Interviewer: What surface does the binder cover on this target, a methyltransferase domain from Actinomycetes?

Designer: A largely hydrophobic stretch of strands, with neighboring helices and loops. The structures and outcomes here are all computational estimates, with no measurements behind them.

Interviewer: The target sequence is MTGVDIDPELIDEARRVCPEATWVTADLVDLPQALGIESDAGEDGFELIVCAGNVMGFLARSTRKPVLENFRKVLAPGGRAVIGYGSGPGRDYAFAQFLEDAREVGLNVDSTFSSWDLRPFAEGSEFIVAVLSR

The starting design, a 69-residue minibinder, is SNPDKVLLVANFREQDPAEIRLYKPGESDEDAPEDTVIRIRVKDDDGKAYYLDIDEDGDISTREVEDEQ

Here is the predicted structure of the unmutated complex.
């Protein structure tokens, strides 16, 4: 497993607590470069991305599509991204816009749910768990 | 299907590194599905927590965290 976070001090703690994983300090706008991927991971890419902790909700508006494109670039062909985030104060990334942005950067939207226990997604849901694929 | 092919996009300001566990094959917690190699504790906005368990084939299951108080 590889883990990425922007905070170098929290990554240092992760290396102490979970030394079995590979830990990388990076901004998600630099994700391919931080992983040593120049243009496209190809077969060497990840089979699964897990993006929890409301990450998509905290992205600056200008970085939303670039980050989603970076997820596509680091995924192997047929790889999946499982992304969960909620709406709330300071997290104004509308779910419909998120799904459209994902499609525009070349990801497929395979499934959407309203919770981590896979309840149905509907208009008015306050949380999304999306399964995207390359 | 290799656990080395999993990328976690972390947010440690909202998560704790101890909420992530890696297992050797066959050594997962008793309440995890067989062959679980990665466990991540995740939450939705109503504060309900789940274990997100990934097996060696890359298959994902979730289980509500009720027993941790």
């Amino acid at each position: 497993m590889t883990g990425v976070d922007i905070d170098p001090e929290l990554i240092d703690e992760a290396r102490r607590v979970c030394p079995e994983a590979t830990w990388v300090t990076a901004d998600l706008v630099d994700l391919p470069q931080a992983l040593g991927i120049e243009s496209d991971a190809g077969e060497d890419g990840f089979e699964l991305i897990v993006c929890a902790g409301n990450v998509m909700g905290f992205l600056a508006r200008s970085t939303r599509k670039p980050v989603l494109e970076n997820f596509r670039k680091v995924l192997a062909p047929g790889g999946r991204a499982v992304i969960g985030y909620g709406s709330g104060p300071g997290r104004d990334y509308a779910f419909a816009q998120f799904l459209e942005d994902a499609r525009e950067v070349g990801l497929n939207v395979d499934s959407t749910f309203s919770s981590w226990d896979l309840r149905p997604f509907a208009e008015g849901s306050e949380f999304i768990v999306a399964v995207l694929s390359r | 299907s290799n656990p080395d092919k999993v990328l976690l996009v972390a947010n440690f300001r909202e998560q704790d590194p101890a909420e992530i566990r890696l297992y050797k094959p066959g050594e997962s917690d008793e309440d995890a599905p067989e062959d679980t190699v990665i466990r991540i504790r995740v939450k939705d906005d109503d504060g309900k927590a789940y274990y997100l368990d990934i097996d060696e084939d890359g298959d994902i299951s979730t289980r509500e965290v009720e027993d941790e108080q």

How do they fit together?

Designer: The binder's first strand pairs its backbone with target Thr2 and Val4 on one side and Leu48 and Val50 on the other. Later strands cover target Trp116. From here, residue names belong to the target unless I say otherwise, while mutations and numbered positions belong to the binder.

Interviewer: The first mutant has L22Q, in the second strand, and D45L, in a loop.

Designer: It ranks better and becomes the running best. Glutamine gives up leucine's contact with Ala21 but hydrogen-bonds to the Met1 backbone. At position 45, leucine rests against Glu126 and Phe127, losing aspartate's salt bridge to Arg91 and hydrogen bond to Ser87. Either mutation could account for the gain.

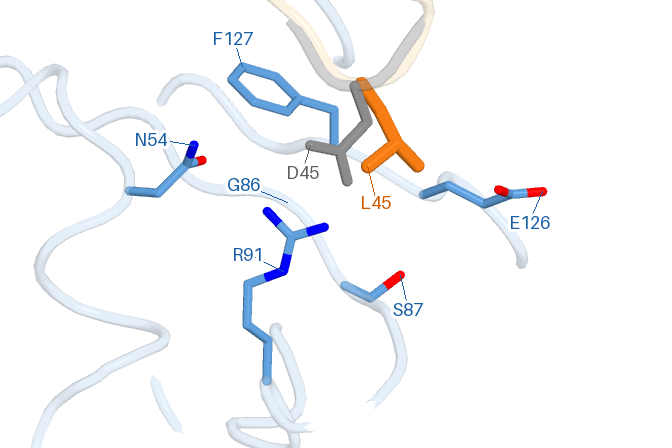
D45L near target Arg91, Glu126 and Phe127, with the old side chain gray, the new one orange and target residues blue. Throughout, dashed lines are the polar contacts of just the one model drawn; some don't hold up in repeat predictions, and the text doesn't count them.

Interviewer: What about adding S1R at the N-terminus and Y50H in the fourth strand?

Designer: Predicted affinity falls sharply, so both are dropped. Serine's hydrogen bond to Glu47 disappears, and arginine finds no lasting partner. Histidine touches Trp116 and Asp117 as tyrosine does, though its smaller ring may cover them less well.

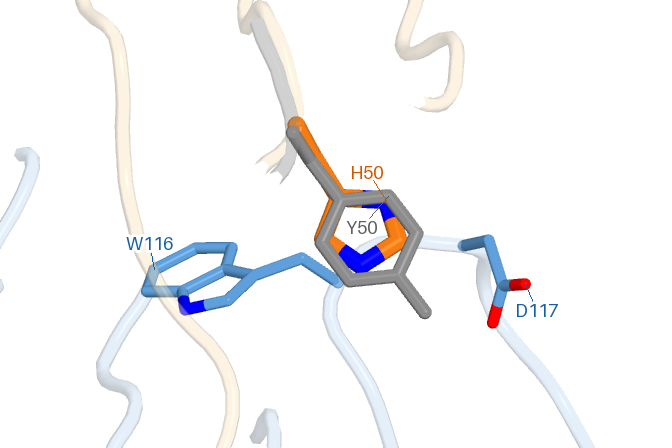
Y50H beside target Trp116 and Asp117.

Interviewer: And D4E, in the opening loop, with I38P in the third strand?

Designer: That mutant ranks far worse. Position 4 only grazes the target with either acid, but proline loses isoleucine's packing against Met1. Lacking a backbone NH, it may also disturb the binder's sheet.

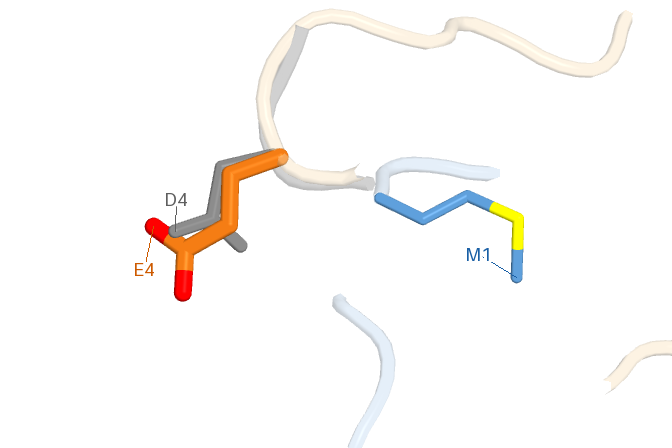
D4E near target Met1.

Interviewer: How does the running best take L7I and K43F, both in strands, plus L45R?

Designer: The modelled interaction gets weaker, and none is kept. Isoleucine preserves the strand pairing but loses Thr2, while position 43 keeps its backbone bond to Trp116. Arginine adds a salt bridge to Glu126 and a hydrogen bond to Ser87, so new polar contacts don't guarantee a gain.

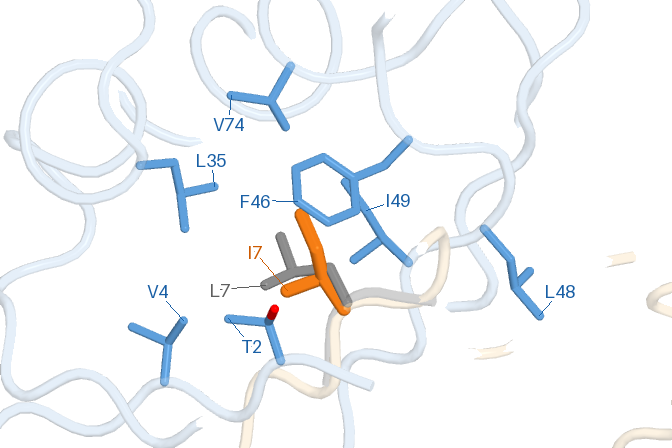
L7I among target Thr2, Phe46, Leu48 and Ile49.

Interviewer: Next come P3A and L45N in loops, with G58L in the fifth strand.

Designer: These are predicted to be advantageous, and all three carry forward. Alanine retains proline's backbone bond to Met1. Asparagine keeps leucine's contact with Phe127 and adds hydrogen bonds to Arg91 and the backbones of Ser87 and Glu126. Where glycine barely reaches the target, leucine lies against Glu47 and Leu48, with a backbone bond to Arg80. The credit can't be divided.

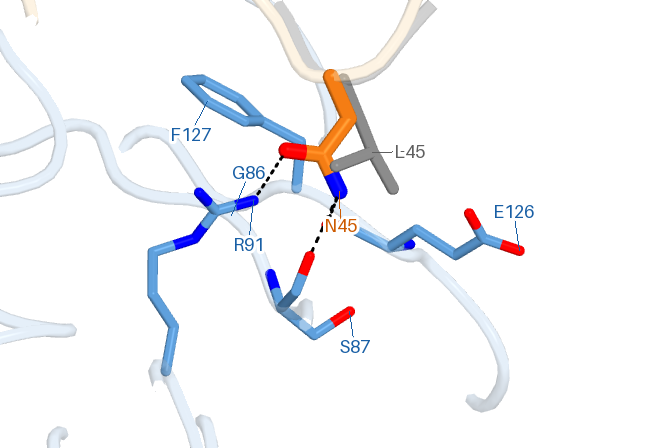
L45N near target Ser87, Arg91, Glu126 and Phe127.

Interviewer: Suppose two of those change again, with A3L and L58E?

Designer: The result ranks worse. Position 3 trades its backbone bond to Met1 for packing on target Asp44. Glutamate keeps the contacts at position 58, but puts a negative charge beside Glu47, which may be unfavorable.

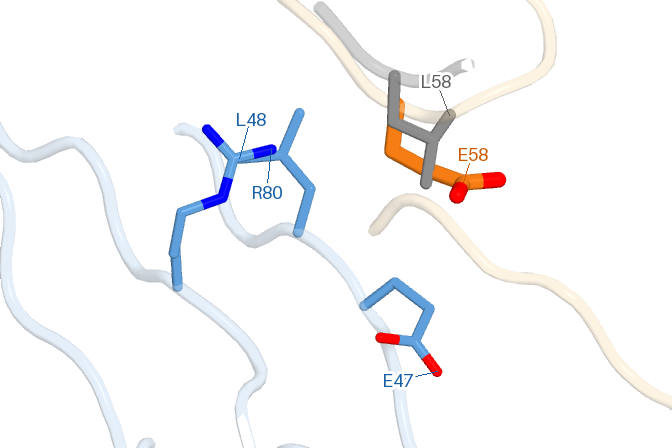
L58E beside target Glu47, Leu48 and Arg80.

Interviewer: And L58E paired instead with I20F, in the second strand?

Designer: That is predicted to be severely damaging. Both positions keep their partners, with phenylalanine replacing isoleucine against Trp23, so the contacts don't explain the drop. Glutamate is common to both mutants, making it suspect, though it is never tested alone.

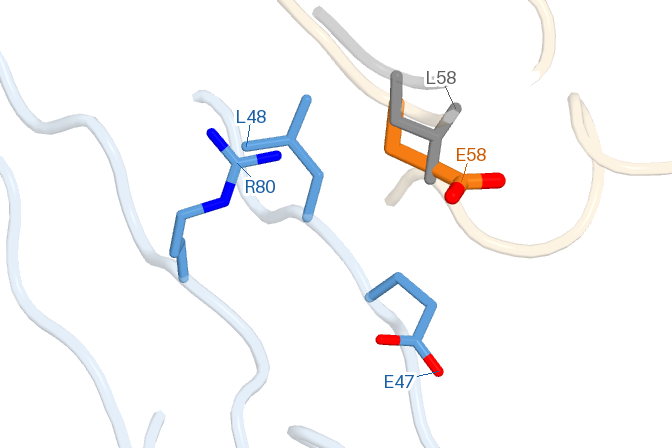
L58E with target Glu47, Leu48 and Arg80.

Interviewer: What happens with V6N and L7Y in the first strand?

Designer: The modelled interaction gets much weaker. Asparagine loses valine's packing on Met1 and Leu48. Tyrosine abandons leucine's backbone bonds to Leu48 and Val50 and pairs with Thr2 instead. The strand appears to slip out of register.

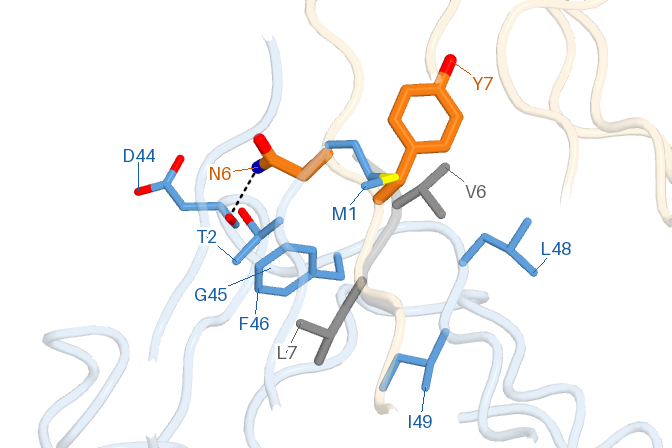
L7Y and V6N near target Met1, Thr2, Phe46 and Leu48.

Interviewer: How about V6L with N45Q?

Designer: They are predicted to be tolerated, leaving the running best unchanged. Leucine reproduces valine's contacts, as a similar hydrophobic side chain might. Glutamine keeps Ser87 and Phe127 but loses the hydrogen bonds to Arg91 and Glu126, suggesting those are dispensable.

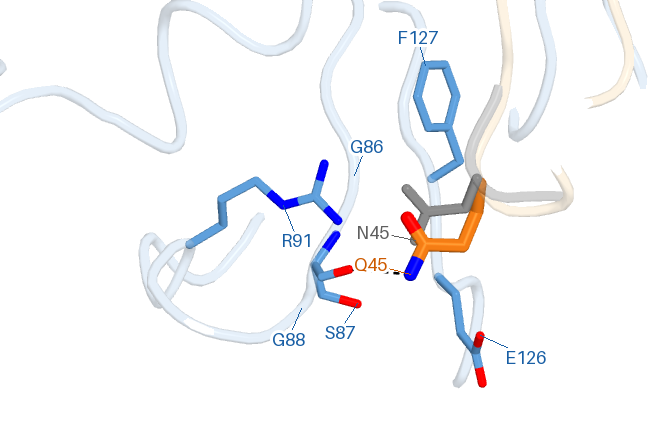
N45Q near target Ser87, Arg91, Glu126 and Phe127.

Interviewer: Then F12L, in the loop after the first strand, and R21K in the second strand?

Designer: Predicted affinity rises, and this becomes the running best. Leucine keeps phenylalanine's contacts with Asp5, Leu10 and Trp23, while exchanging Ala14 for Ile11. It may fit that hydrophobic patch more comfortably. Position 21 only brushes Cys18 either way, although its contribution can't be excluded.

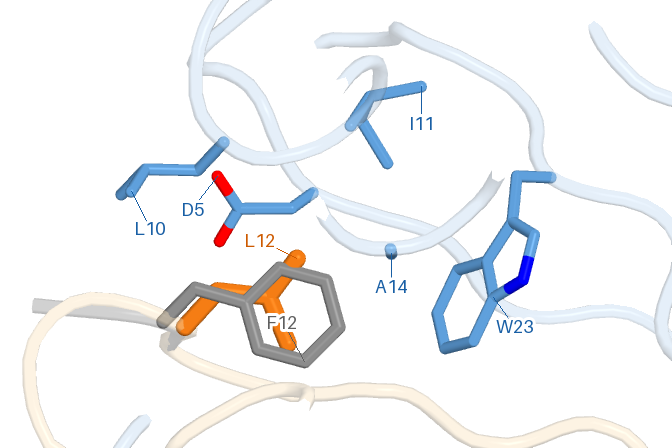
F12L among target Asp5, Leu10, Ile11, Ala14 and Trp23.

Interviewer: What do the loop mutations Q15I, S28T and E30A do?

Designer: The mutant ranks about the same and isn't adopted. Isoleucine adds Ala52 to glutamine's contact with Gly53, but neighboring binder Glu14 loses Phe58, perhaps offsetting it. Positions 28 and 30 have no persistent target contact before or after.

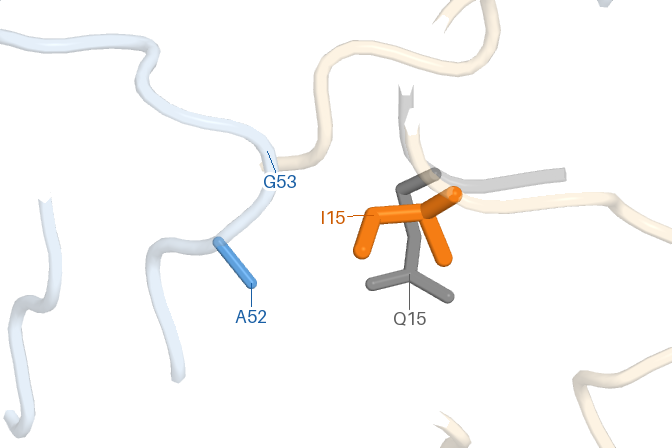
Q15I beside target Ala52 and Gly53.

Interviewer: And just Q15I and S28T?

Designer: Predicted affinity again holds level, with the same exchange of contacts. Comparing the two mutants suggests E30A makes little difference.

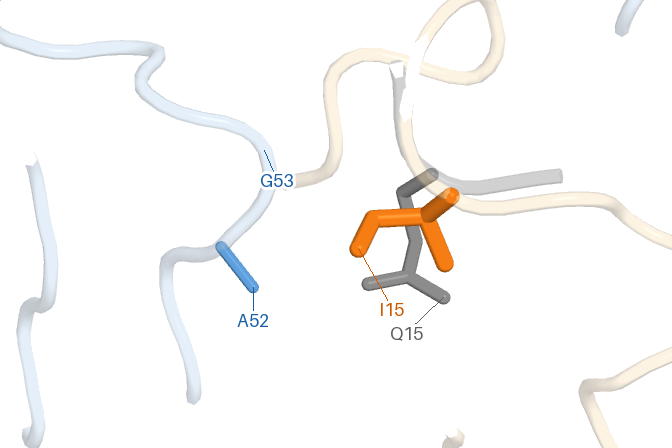
Q15I next to target Ala52 and Gly53.

Interviewer: What about L7V in the first strand and D44V in the third?

Designer: The pair is predicted to be tolerated, without displacing the running best. At position 7, valine keeps the backbone pairing, Leu35 and Phe46, but no longer reaches Thr2, Leu31 or Ile49. At position 44, valine adds Ser115 to aspartate's contact with Phe127, which might compensate.

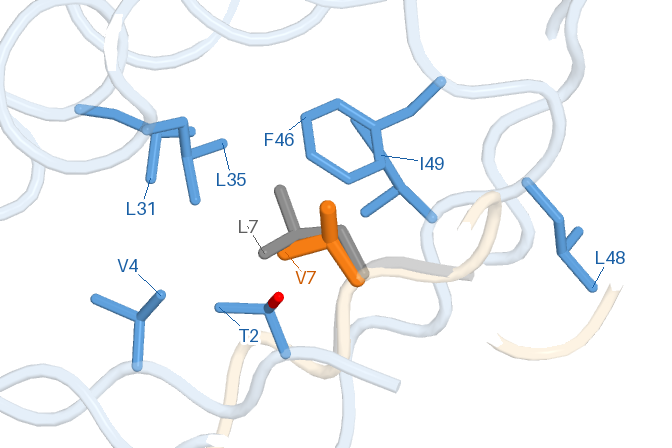
L7V among target Thr2, Leu31, Leu35, Phe46 and Ile49.

Interviewer: And E19G, S28T and D35G, all in loops?

Designer: The modelled interaction is essentially unchanged, so they are left out. None of these positions steadily touches the target, before or after, which probably explains the indifference.

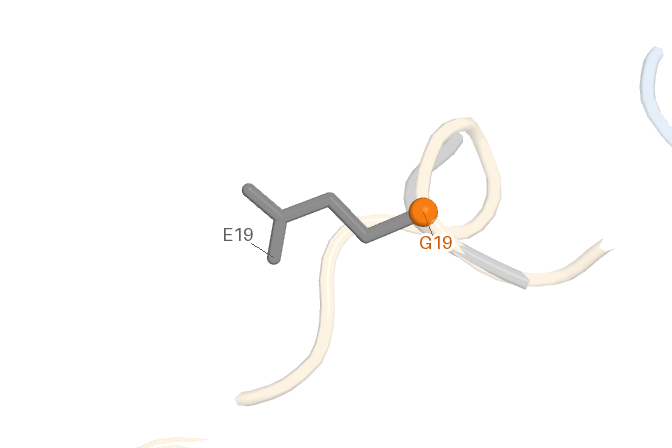
E19G, with no target residue close enough to draw.

Interviewer: How do L7Q and V9W in the first strand fare, with A18M in a loop?

Designer: Predicted affinity falls steeply. Glutamine brings a polar amide into a hydrophobic pocket and loses Leu31, Leu35 and Ile49. Tryptophan loses valine's contact with Val55 but reaches Leu31, Ile49, Val67 and Asn70. Methionine extends to Glu13, Ala14 and Val17, whereas alanine only skims Val17. Crowding or buried polarity may outweigh the extra contact.

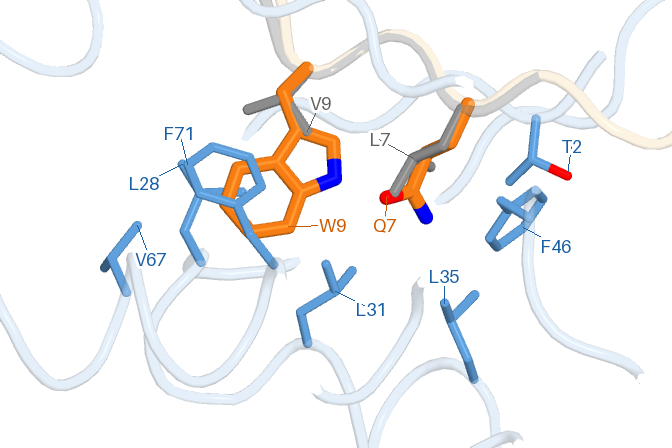
V9W and L7Q near target Leu28, Leu31, Phe46 and Phe71.

Interviewer: What about L7Y with I20Y?

Designer: It ranks far worse. This time the strand pairing holds, with position 7 exchanging Leu35 for Val4, and position 20 still meets Trp23. Those small shifts hardly explain the loss, but every mutant with an aromatic ring at either position fares badly, hinting at limited room.

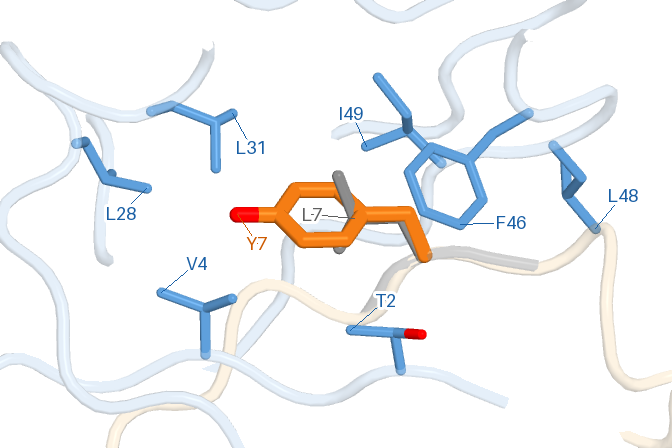
L7Y among target Thr2, Val4, Leu31, Phe46 and Ile49.

Interviewer: And the loop pair L12F and P17L?

Designer: It is predicted to be damaging. Phenylalanine only grazes Leu10, losing leucine's contacts with Asp5, Ile11 and Trp23, while position 17 shifts from Ala14 to Leu10. Phenylalanine sits well here in the starting design, so removing proline may be what rearranges the loop.

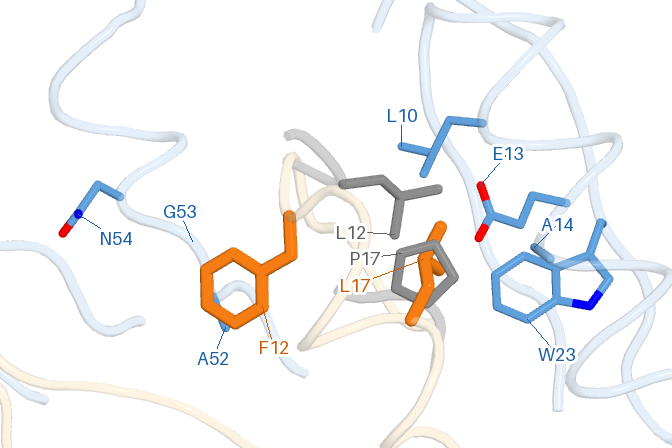
L12F and P17L near target Leu10, Ala14 and Trp23.

Interviewer: Which design is best overall?

Designer: The one carrying P3A, F12L, R21K, L22Q, D45N and G58L. It ranks far better than the start, with a confidently predicted interface. Its sequence is SNADKVLLVANLREQDPAEIKQYKPGESDEDAPEDTVIRIRVKDNDGKAYYLDIDEDLDISTREVEDEQ

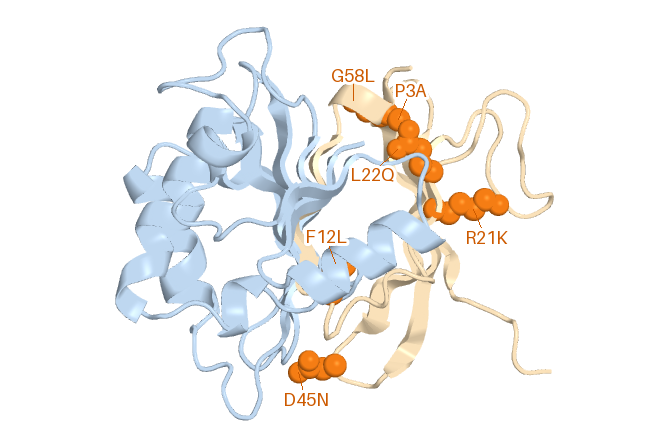
The final complex, with the target pale blue, the binder pale orange and side chains that differ from the start as orange spheres.

Interviewer: So what does this target want from a binder?

Designer: The predictions favor a first strand paired in register on both sides and lined with modest aliphatic side chains: valine or leucine at position 6, leucine at 7 (valine can be tolerated), leucine at 8 and valine at 9. Around it, they favor leucine at 12 and isoleucine at 20 against Trp23, tyrosine at 50 over Trp116, and leucine at 58 beside Glu47. Neutral amides suit position 22, by the Met1 backbone, and position 45, by Ser87 and Phe127.

Since the mutations come in groups, the warnings are inferences. The predictions argue against aromatics at 7, 9 or 20, polar groups at 6 or 7, an acid at 58, proline in the third strand and loss of the proline at 17. Changing loop residues that don't touch the target brings no predicted gain.